# A nanobody interface on archaeal ribosomal protein uS17

The surface covered by the binder lay across several strands of the archaeal small ribosomal subunit protein uS17, extending onto neighboring loops and a short helix. It combined aliphatic side chains with both basic and acidic ones. The binder was a 120-residue nanobody, numbered sequentially rather than by an antibody scheme. All structures and binding outcomes described here were computed, and none came from experiment.

Target sequence: MTKNIGLDVKAPDKECNDVNCPFHGNLPVRGQVFTGLVISNKMSATVVVKRTFEKLVTKYERYQKRQSKLHAHNPSCIDAKEGDIVKVAECRPLSKTKTFVVVEVV

Starting nanobody: QVQLQESGGGLVQAGGSLRLSCAASGSTDSIHNIDWDRQAPGKQRELVATILKSGKINYADSVKGRFTISRDNAKNTVYLQMNSLKPEDTAVYYCNADKKYSDDYFEGYWGQGTQVTVSS

The predicted pose of the binder on its target:
């Protein structure tokens, strides 16, 4: 049974048994949703998502804007892949560095 | 170091087409992906299209069916063919690249941007 998670996103068609899935498990999500690029999905149930924002230039020989990279939980019903454009939402810390969850593949 | 140079922007009437180019130079061997973003005045930067080193391509919903990203590996150049342009596509378009250092560490590079203006 796929839950309404209170966000304007398309719920996945597949079901899963992941307790950390916002649609099929027990993971509340916050109202902050952003779009990003999955740049790695090599880790178990986790993707690295690039978030583009207007950002500081470091003057230590790195004048390029740096983008935020974050770890997001990747429910198997969504199964985001490297190169996918995804929406992610903030959730409780699932690990030291993982406080986001994928909610939609765009 | 990677240097990116966008070109091909300009003024075009609605329904028209433009082709943007992003030429990459420098240490390009470890580039994992090249993306096109855009930013309209007063709006947040929006990811438009991406192409991975593997050749995998994805688009934002707002441009699917109208924009096509492609790559010429011999020239280290990525193109964005923009068709059926709308006034809403007016923005500065940025090419950016991520170099992969490890599975969870990437370093990003951006060009200076090219202005696209679509008149009604």
């Amino acid at each position: 049974m796929t839950k309404n998670i209170g966000l304007d996103v398309k719920a996945p068609d597949k079901e899963c048994n992941d307790v950390n899935c916002p649609f099929h498990g027990n993971l509340p999500v916050r109202g902050q949703v952003f779009t990003g690029l999955v740049i790695s999905n090599k880790m178990s149930a986790t993707v690295v998502v690039k978030r583009t924002f207007e950002k500081l230039v470091t003057k230590y020989e790195r004048y390029q804007k740096r983008q935020s990279k974050l770890h997001a939980h990747n429910p198997s019903c969504i199964d985001a892949k490297e190169g996918d454009i995804v929406k992610v939402a903030e959730c409780r810390p699932l690990s030291k560095t993982k406080t986001f969850v994928v909610v939609e593949v765009v | 170091q990677v240097q990116l140079q966008e070109s091909g922007g300009g003024l075009v009437q609605a329904g028209g087409s433009l082709r943007l180019s992003c030429a990459a130079s420098g240490s390009t061997d470890s580039i994992h992906n090249i993306d096109w973003d855009r930013q309209a005045p007063g709006k947040q930067r929006e990811l438009v299209a991406t192409i991975l080193k593997s050749g995998k391509i994805n688009y934002a919903d707002s441009v699917k069916g109208r924009f096509t990203i492609s790559r010429d590996n011999a020239k280290n150049t990525v193109y964005l063919q923009m068709n059926s342009l709308k006034p809403e596509d007016t923005a500065v378009y940025y090419c950016n690249a991520d170099k992969k250092y490890s599975d969870d560490y990437f370093e990003g590079y951006w060009g200076q941007g090219t202005q696209v203006t679509v008149s009604s």

Each mutant was made from, and compared with, the best design up to that point, called the baseline.

## CDR1 and CDR2 over the target's strands

The edit of asparagine 33 to leucine, in CDR1, made the nanobody more likely to bind, by the model. The asparagine had only grazed target Leu37, Ile39 and Lys50, whereas the leucine packed against Ile39, plausibly a better partner for a nonpolar side chain. The pose also shifted: binder Asp104 reached target Met43 and His71, and binder Phe106 reached target Val48, while some contacts of binder His32 and Arg45 lapsed. This mutant became the baseline.

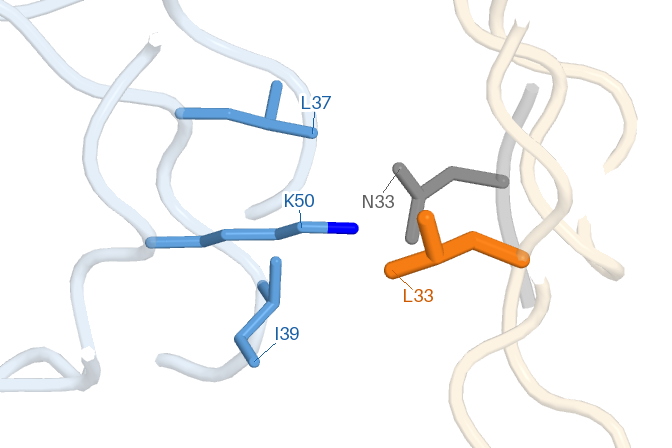
Asparagine 33 (old side chain, gray) to leucine (new, orange), with target Leu37, Ile39 and Lys50 (blue). In every panel, a dashed line is a polar contact in that particular model; the text goes by what most predictions agree on, which may be fewer bonds.

Changing leucine 52 to phenylalanine in CDR2 also raised the predicted likelihood of binding. In the shifted pose, the leucine had rested only on target Glu82. The ring kept that contact and extended across Leu37, Ile39 and Gly83, suggesting that a broad, flat side chain covered this patch more fully. The edit was carried forward.

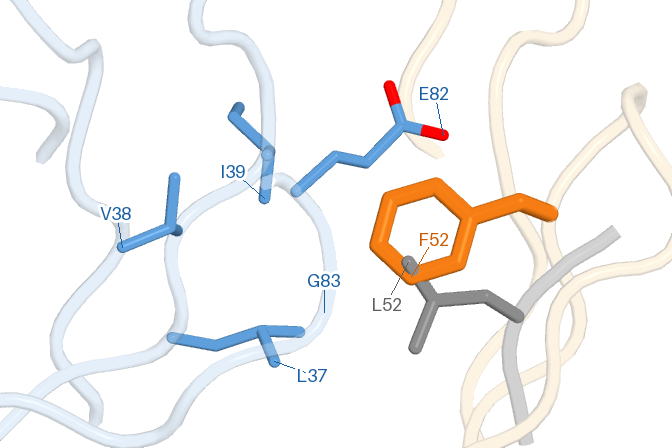
Leucine 52 to phenylalanine, with target Leu37, Ile39, Glu82 and Gly83.

With lysine 56 to arginine, also in CDR2, the model rated binding about as likely as before. Both residues hydrogen-bonded to the backbone of target Glu82. Arginine traded packing on Glu82 for packing on Gly83 and added a salt bridge to Asp84, perhaps too exposed to water to be worth much. Lysine stayed.

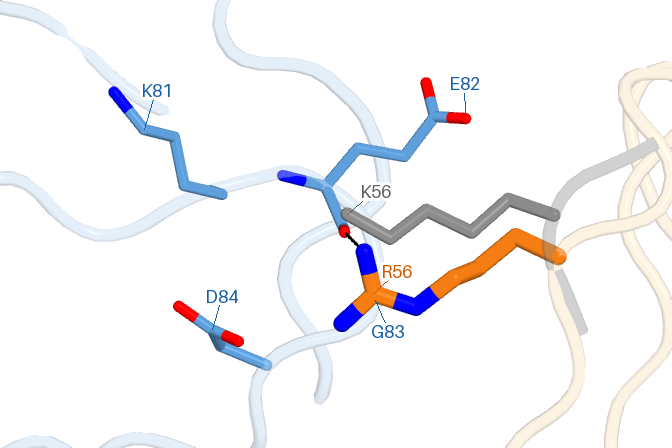
Lysine 56 to arginine, with target Glu82, Gly83 and Asp84.

A mutant combining leucine 33 to valine with phenylalanine 52 to aspartate was far less likely to bind, by the model. No reliable pose emerged, so its contacts could not be read. Both original residues had touched target Ile39. Valine shortened one, and aspartate put a negative charge where the other had lain near target Glu82, but their effects could not be separated. Neither edit was kept.

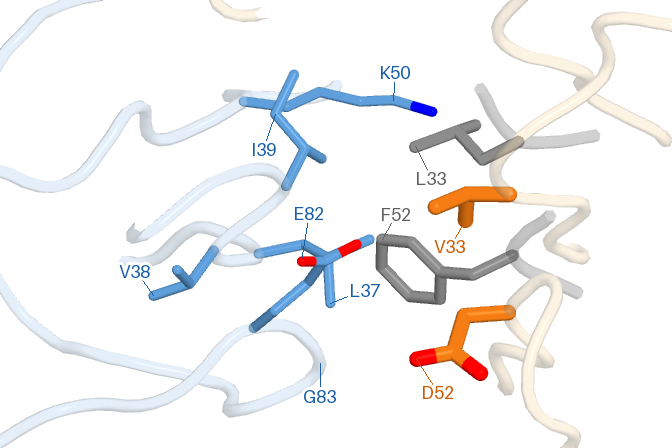
Leucine 33 to valine and phenylalanine 52 to aspartate, with target Leu37, Ile39, Lys50 and Glu82.

## CDR3 and CDR2 at the margins of the site

Two CDR3 edits, tyrosine 101 to leucine and aspartate 104 to lysine, together made binding more likely in the model. The tyrosine had no consistent target contact, and the leucine merely brushed target Arg66. Lys104, like the aspartate, packed on target Met43 and His71 and made a backbone hydrogen bond to His71. These nearly unchanged contacts did not explain the gain, and neither edit could be credited alone. Both entered the baseline.

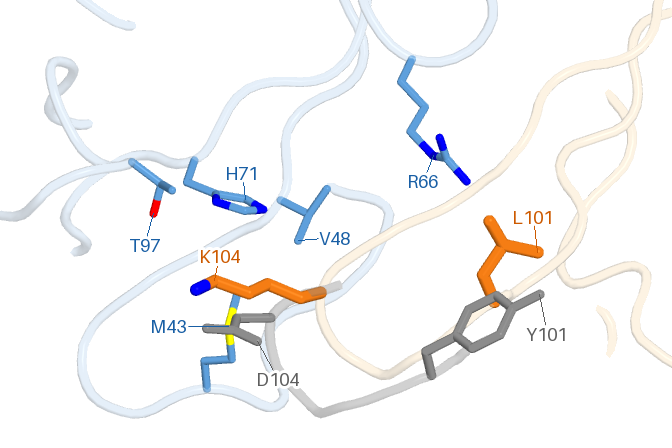
Tyrosine 101 to leucine and aspartate 104 to lysine, with target Met43, Arg66, His71 and Thr97.

On this new baseline, lysine 56 to arginine left the predicted chance of binding essentially unchanged. Arginine again touched target Gly83 and paired with Asp84, but this time gave up the hydrogen bond to the Glu82 backbone. Binder Asn96 also lost its bond to target Lys50. The exchanges may have balanced out, and lysine was retained.

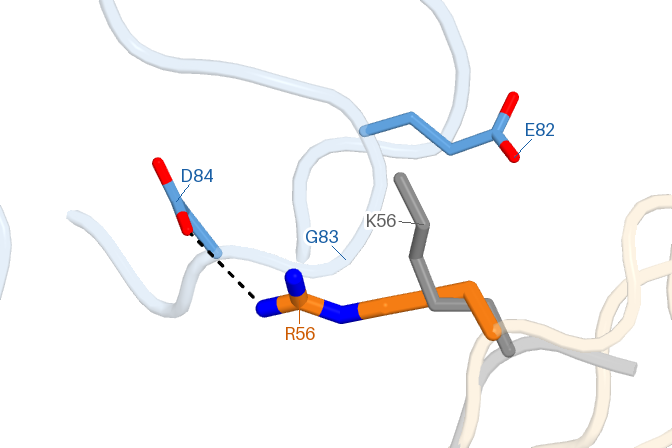
Lysine 56 to arginine on the updated baseline, with target Glu82, Gly83 and Asp84.

## Polar side chains facing the strands

Aspartate 98 to serine, in CDR3, gave a mutant that the model judged less likely to bind. The aspartate had packed on target Lys50 and formed salt bridges with both Lys50 and Lys69. The short, neutral serine scarcely reached Lys69. Losing the charge between these lysines probably outweighed a new backbone hydrogen bond between binder Leu47 and target Thr52, and the edit was dropped.

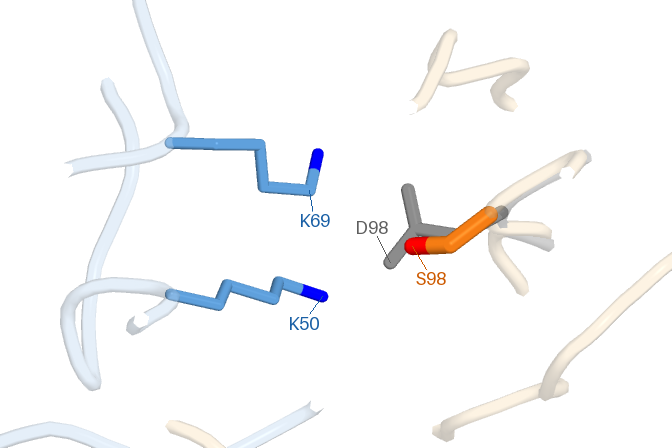
Aspartate 98 to serine, with target Lys50 and Lys69.

Binding became less likely, by the model, after the CDR2 edit of asparagine 58 to aspartate. The asparagine had hydrogen-bonded to the backbone of target Gly83 and packed on Ile85, whereas aspartate only skimmed them and Leu37. Unlike an amide, a carboxylate cannot donate a hydrogen bond to a backbone carbonyl, which may account for the result. Binder Lys56 also lost its bond to target Glu82. The baseline kept asparagine.

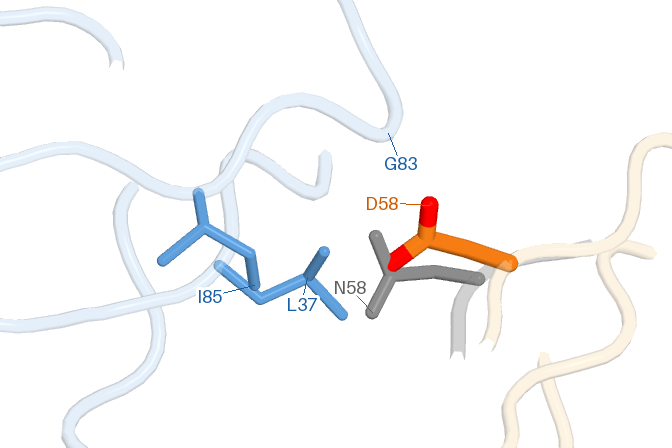
Asparagine 58 to aspartate, with target Leu37, Gly83 and Ile85.

The mutant carrying threonine 50 to aspartate, also in CDR2, was likewise predicted to be less likely to bind. Both side chains packed on target Leu37, so the probable cost was holding a charge against a hydrocarbon surface. The hydrogen bond from binder Asn96 to target Lys50 disappeared too, although that had happened without net harm in the preceding arginine mutant. The edit was discarded.

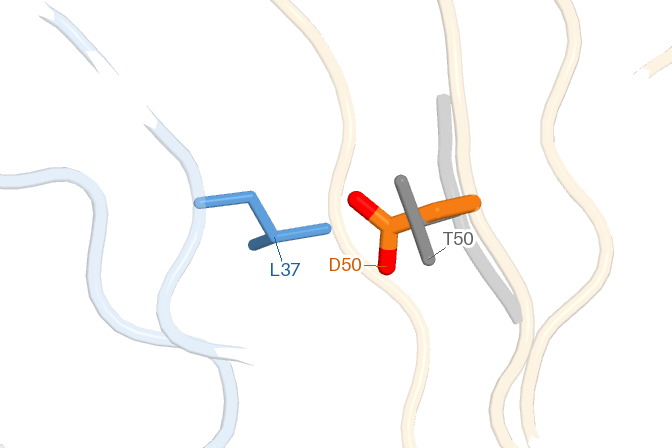
Threonine 50 to aspartate, with target Leu37.

For glycine 108 to aspartate, in CDR3, the model found binding neither more nor less likely. Glycine had lain at the fringe of target Lys65 and Lys69, and aspartate formed a salt bridge with Lys69. Binder Gln44 and Asn58 gained packing on target Glu54 and Leu37, respectively. Because binder Asp98 already paired with Lys69, another acid may have had little to add. Glycine remained.

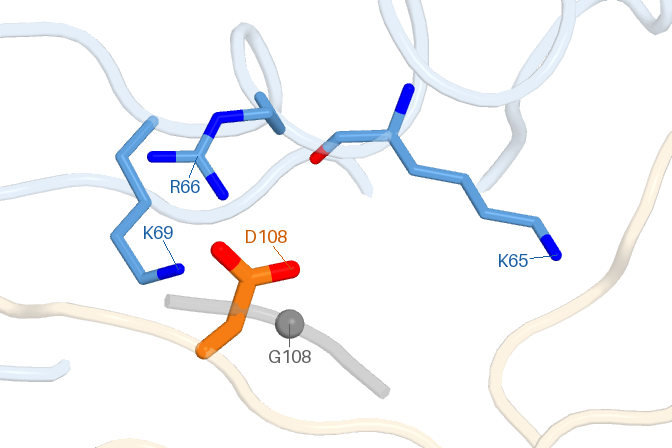
Glycine 108 to aspartate, with target Lys65, Arg66 and Lys69.

## The Leu37–Ile39 patch and the CDR3 loop

Pairing phenylalanine 52 to isoleucine with phenylalanine 106 to glutamine made predicted binding far less likely. The model could not place this mutant with confidence. In the baseline, both rings had touched target Ile39, with the CDR3 residue Phe106 also covering Ser40, Val48 and Lys69. Removing both presumably stripped away much of the nonpolar packing, though the share of each was unknown. The pair was rejected.

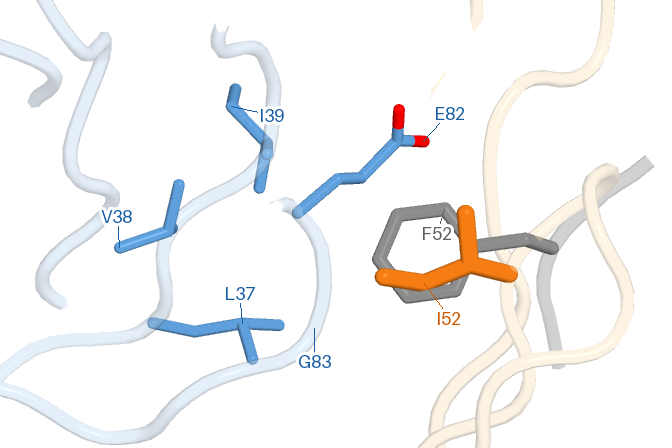
Phenylalanine 52 to isoleucine, with target Leu37, Ile39, Glu82 and Gly83.

Phenylalanine 52 to asparagine, made together with glycine 108 to aspartate, left the nanobody much less likely to bind in the model. Asn52 hydrogen-bonded to target Glu82 but lacked the ring's packing, while Asp108 again paired with target Lys69. Binder Leu33 moved from target Ile39 to Leu37, and binder Trp110 left target Lys65. Since the aspartate edit had been neutral alone, the missing ring was the likelier cause. The baseline stood.

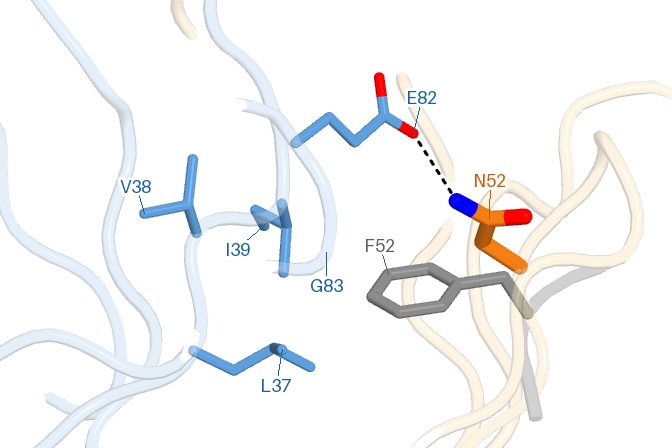
Phenylalanine 52 to asparagine, with target Leu37, Ile39, Glu82 and Gly83.

The modelled likelihood of binding hardly moved with leucine 101 to phenylalanine. Leucine had only just reached target Arg66, and the ring found no steady partner, consistent with a position largely outside the interface. Binder Asp37 gained a hydrogen bond to target Gln67, while binder Asn96 lost its bond to target Lys50. Leucine was kept.

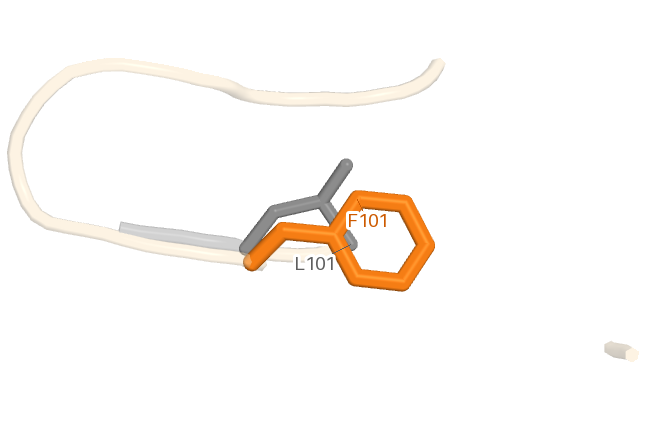
Leucine 101 to phenylalanine, with the old binder laid onto the new pose and no target residue near enough to draw.

Reverting phenylalanine 52 to leucine made binding less likely, according to the model. The side chain withdrew from target Leu37, Ile39 and Gly83 and again packed only on Glu82. New contacts from binder His32 to target Ile39 and from binder Gln44 to target Glu54 did not compensate. As a lone edit, this supported the inference that the ring's wider coverage mattered, and phenylalanine stayed.

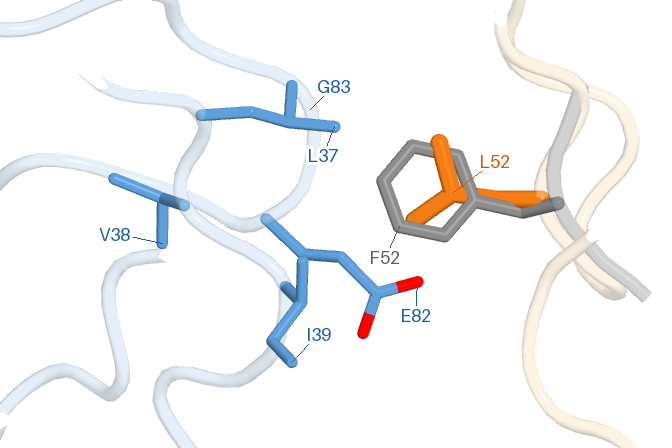
Phenylalanine 52 to leucine, with target Leu37, Ile39, Glu82 and Gly83.

A mutant with phenylalanine 52 to valine and aspartate 103 to asparagine was predicted to be far less likely to bind. Valine reached only target Glu82, and contacts gained elsewhere, including a salt bridge from binder Lys56 to target Asp84, did not make up the loss. Both residues at CDR3 position 103 lightly touched target Ser40, Lys42, Met43 and Val48. The lost ring was the more evident explanation, although the lost charge could have contributed. Neither edit was adopted.

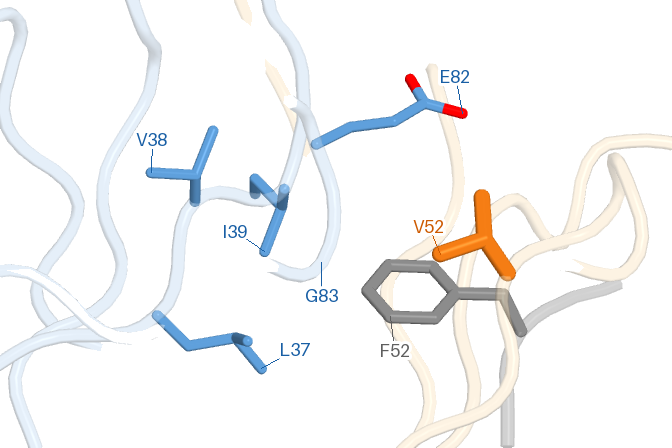
Phenylalanine 52 to valine, with target Leu37, Ile39, Glu82 and Gly83.

## Around target Lys50 and Leu37

Asparagine 96 to glutamine, at the base of CDR3, produced a nanobody more likely to bind, by the model. Both amides hydrogen-bonded to target Lys50, so the visible gains lay in the framework. Binder Arg45 formed a salt bridge and a backbone hydrogen bond with target Glu54, and binder Glu46 packed on target Phe53. The longer side chain may have let the framework settle against this loop while preserving the Lys50 bond. This mutant became the baseline.

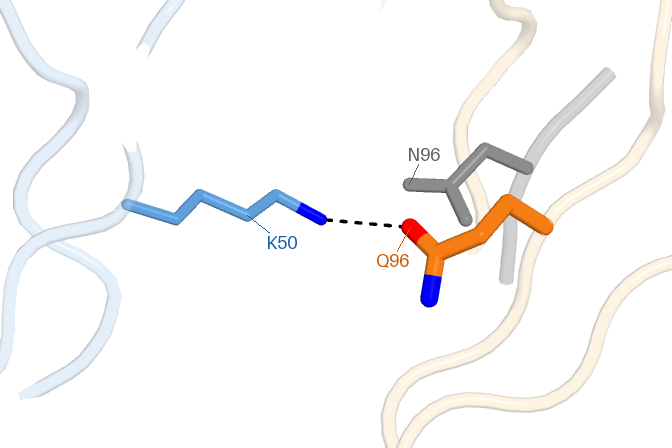
Asparagine 96 to glutamine, with target Lys50.

When threonine 50 to isoleucine was combined with phenylalanine 52 to tryptophan, the model considered binding less likely. Ile50 still packed on target Leu37, and Trp52 covered the same residues as phenylalanine, but binder Arg45 lost its contacts with target Glu54. Added bulk at either position might have tilted the framework away. Both edits were set aside.

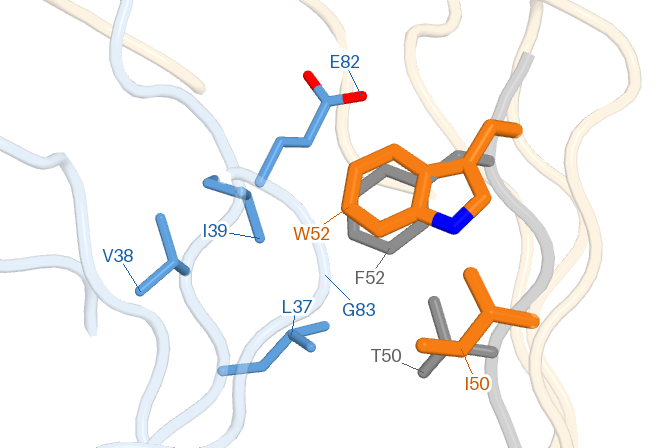
Threonine 50 to isoleucine and phenylalanine 52 to tryptophan, with target Leu37, Ile39, Glu82 and Gly83.

The edit of aspartate 98 to glutamine lowered the predicted likelihood of binding. Glutamine packed on target Lys50 and Lys69 and hydrogen-bonded to Lys69, but could not form the salt bridges. Binder Gln96 also lost its bond to target Lys50, and binder Arg45 its salt bridge to target Glu54. Together with the serine mutant, this suggested that the position needed negative charge more than polarity or reach. Aspartate was retained.

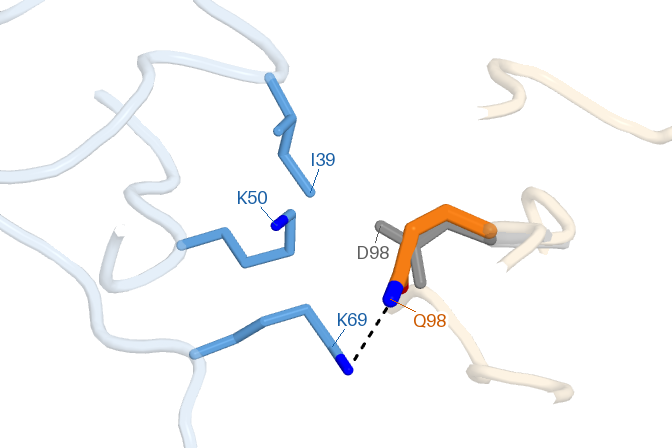
Aspartate 98 to glutamine, with target Ile39, Lys50 and Lys69.

## The complete interface

The best design overall was the baseline carrying Leu33, Phe52, Gln96, Leu101 and Lys104. By the model, it was far more likely to bind than the starting nanobody, and its interface was predicted with confidence.

Final nanobody: QVQLQESGGGLVQAGGSLRLSCAASGSTDSIHLIDWDRQAPGKQRELVATIFKSGKINYADSVKGRFTISRDNAKNTVYLQMNSLKPEDTAVYYCQADKKLSDKYFEGYWGQGTQVTVSS

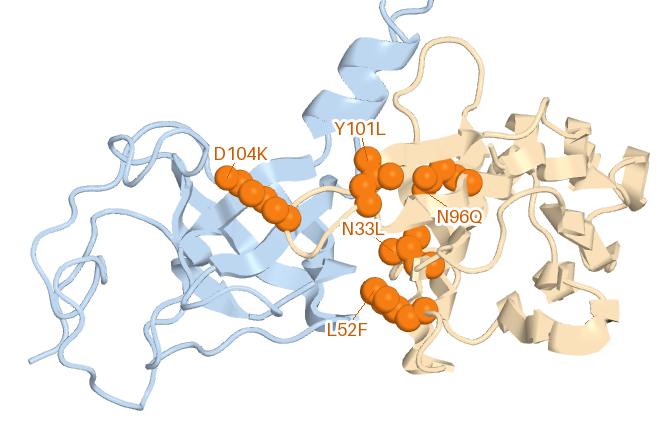
The final complex, with the target in pale blue, the binder in pale orange and side chains that differ from the start as orange spheres.

The predictions favored nonpolar cover over target Leu37 and Ile39, supplied by binder Leu33 and Phe52. Binder Phe106 extended that cover to target Val48, although it was never edited alone. Around this patch, they favored an acid at binder position 98 between target Lys50 and Lys69, a glutamine at 96 reaching Lys50, and an amide at 58 facing the backbone of target Gly83. Binder Lys104 lay against target Met43, His71 and Thr97, and framework Arg45 paired with target Glu54, though neither contribution was isolated. Binder position 56 accepted lysine or arginine, and position 101 accepted leucine or phenylalanine.

The changes to avoid, on these predictions, were replacing the ring at binder position 52 with a smaller side chain, neutralizing position 98, placing aspartate at 50 or 58, and enlarging 50 and 52 together. Extra salt bridges at the rim brought no computed benefit, whereas close nonpolar packing with well-matched polar partners around it did.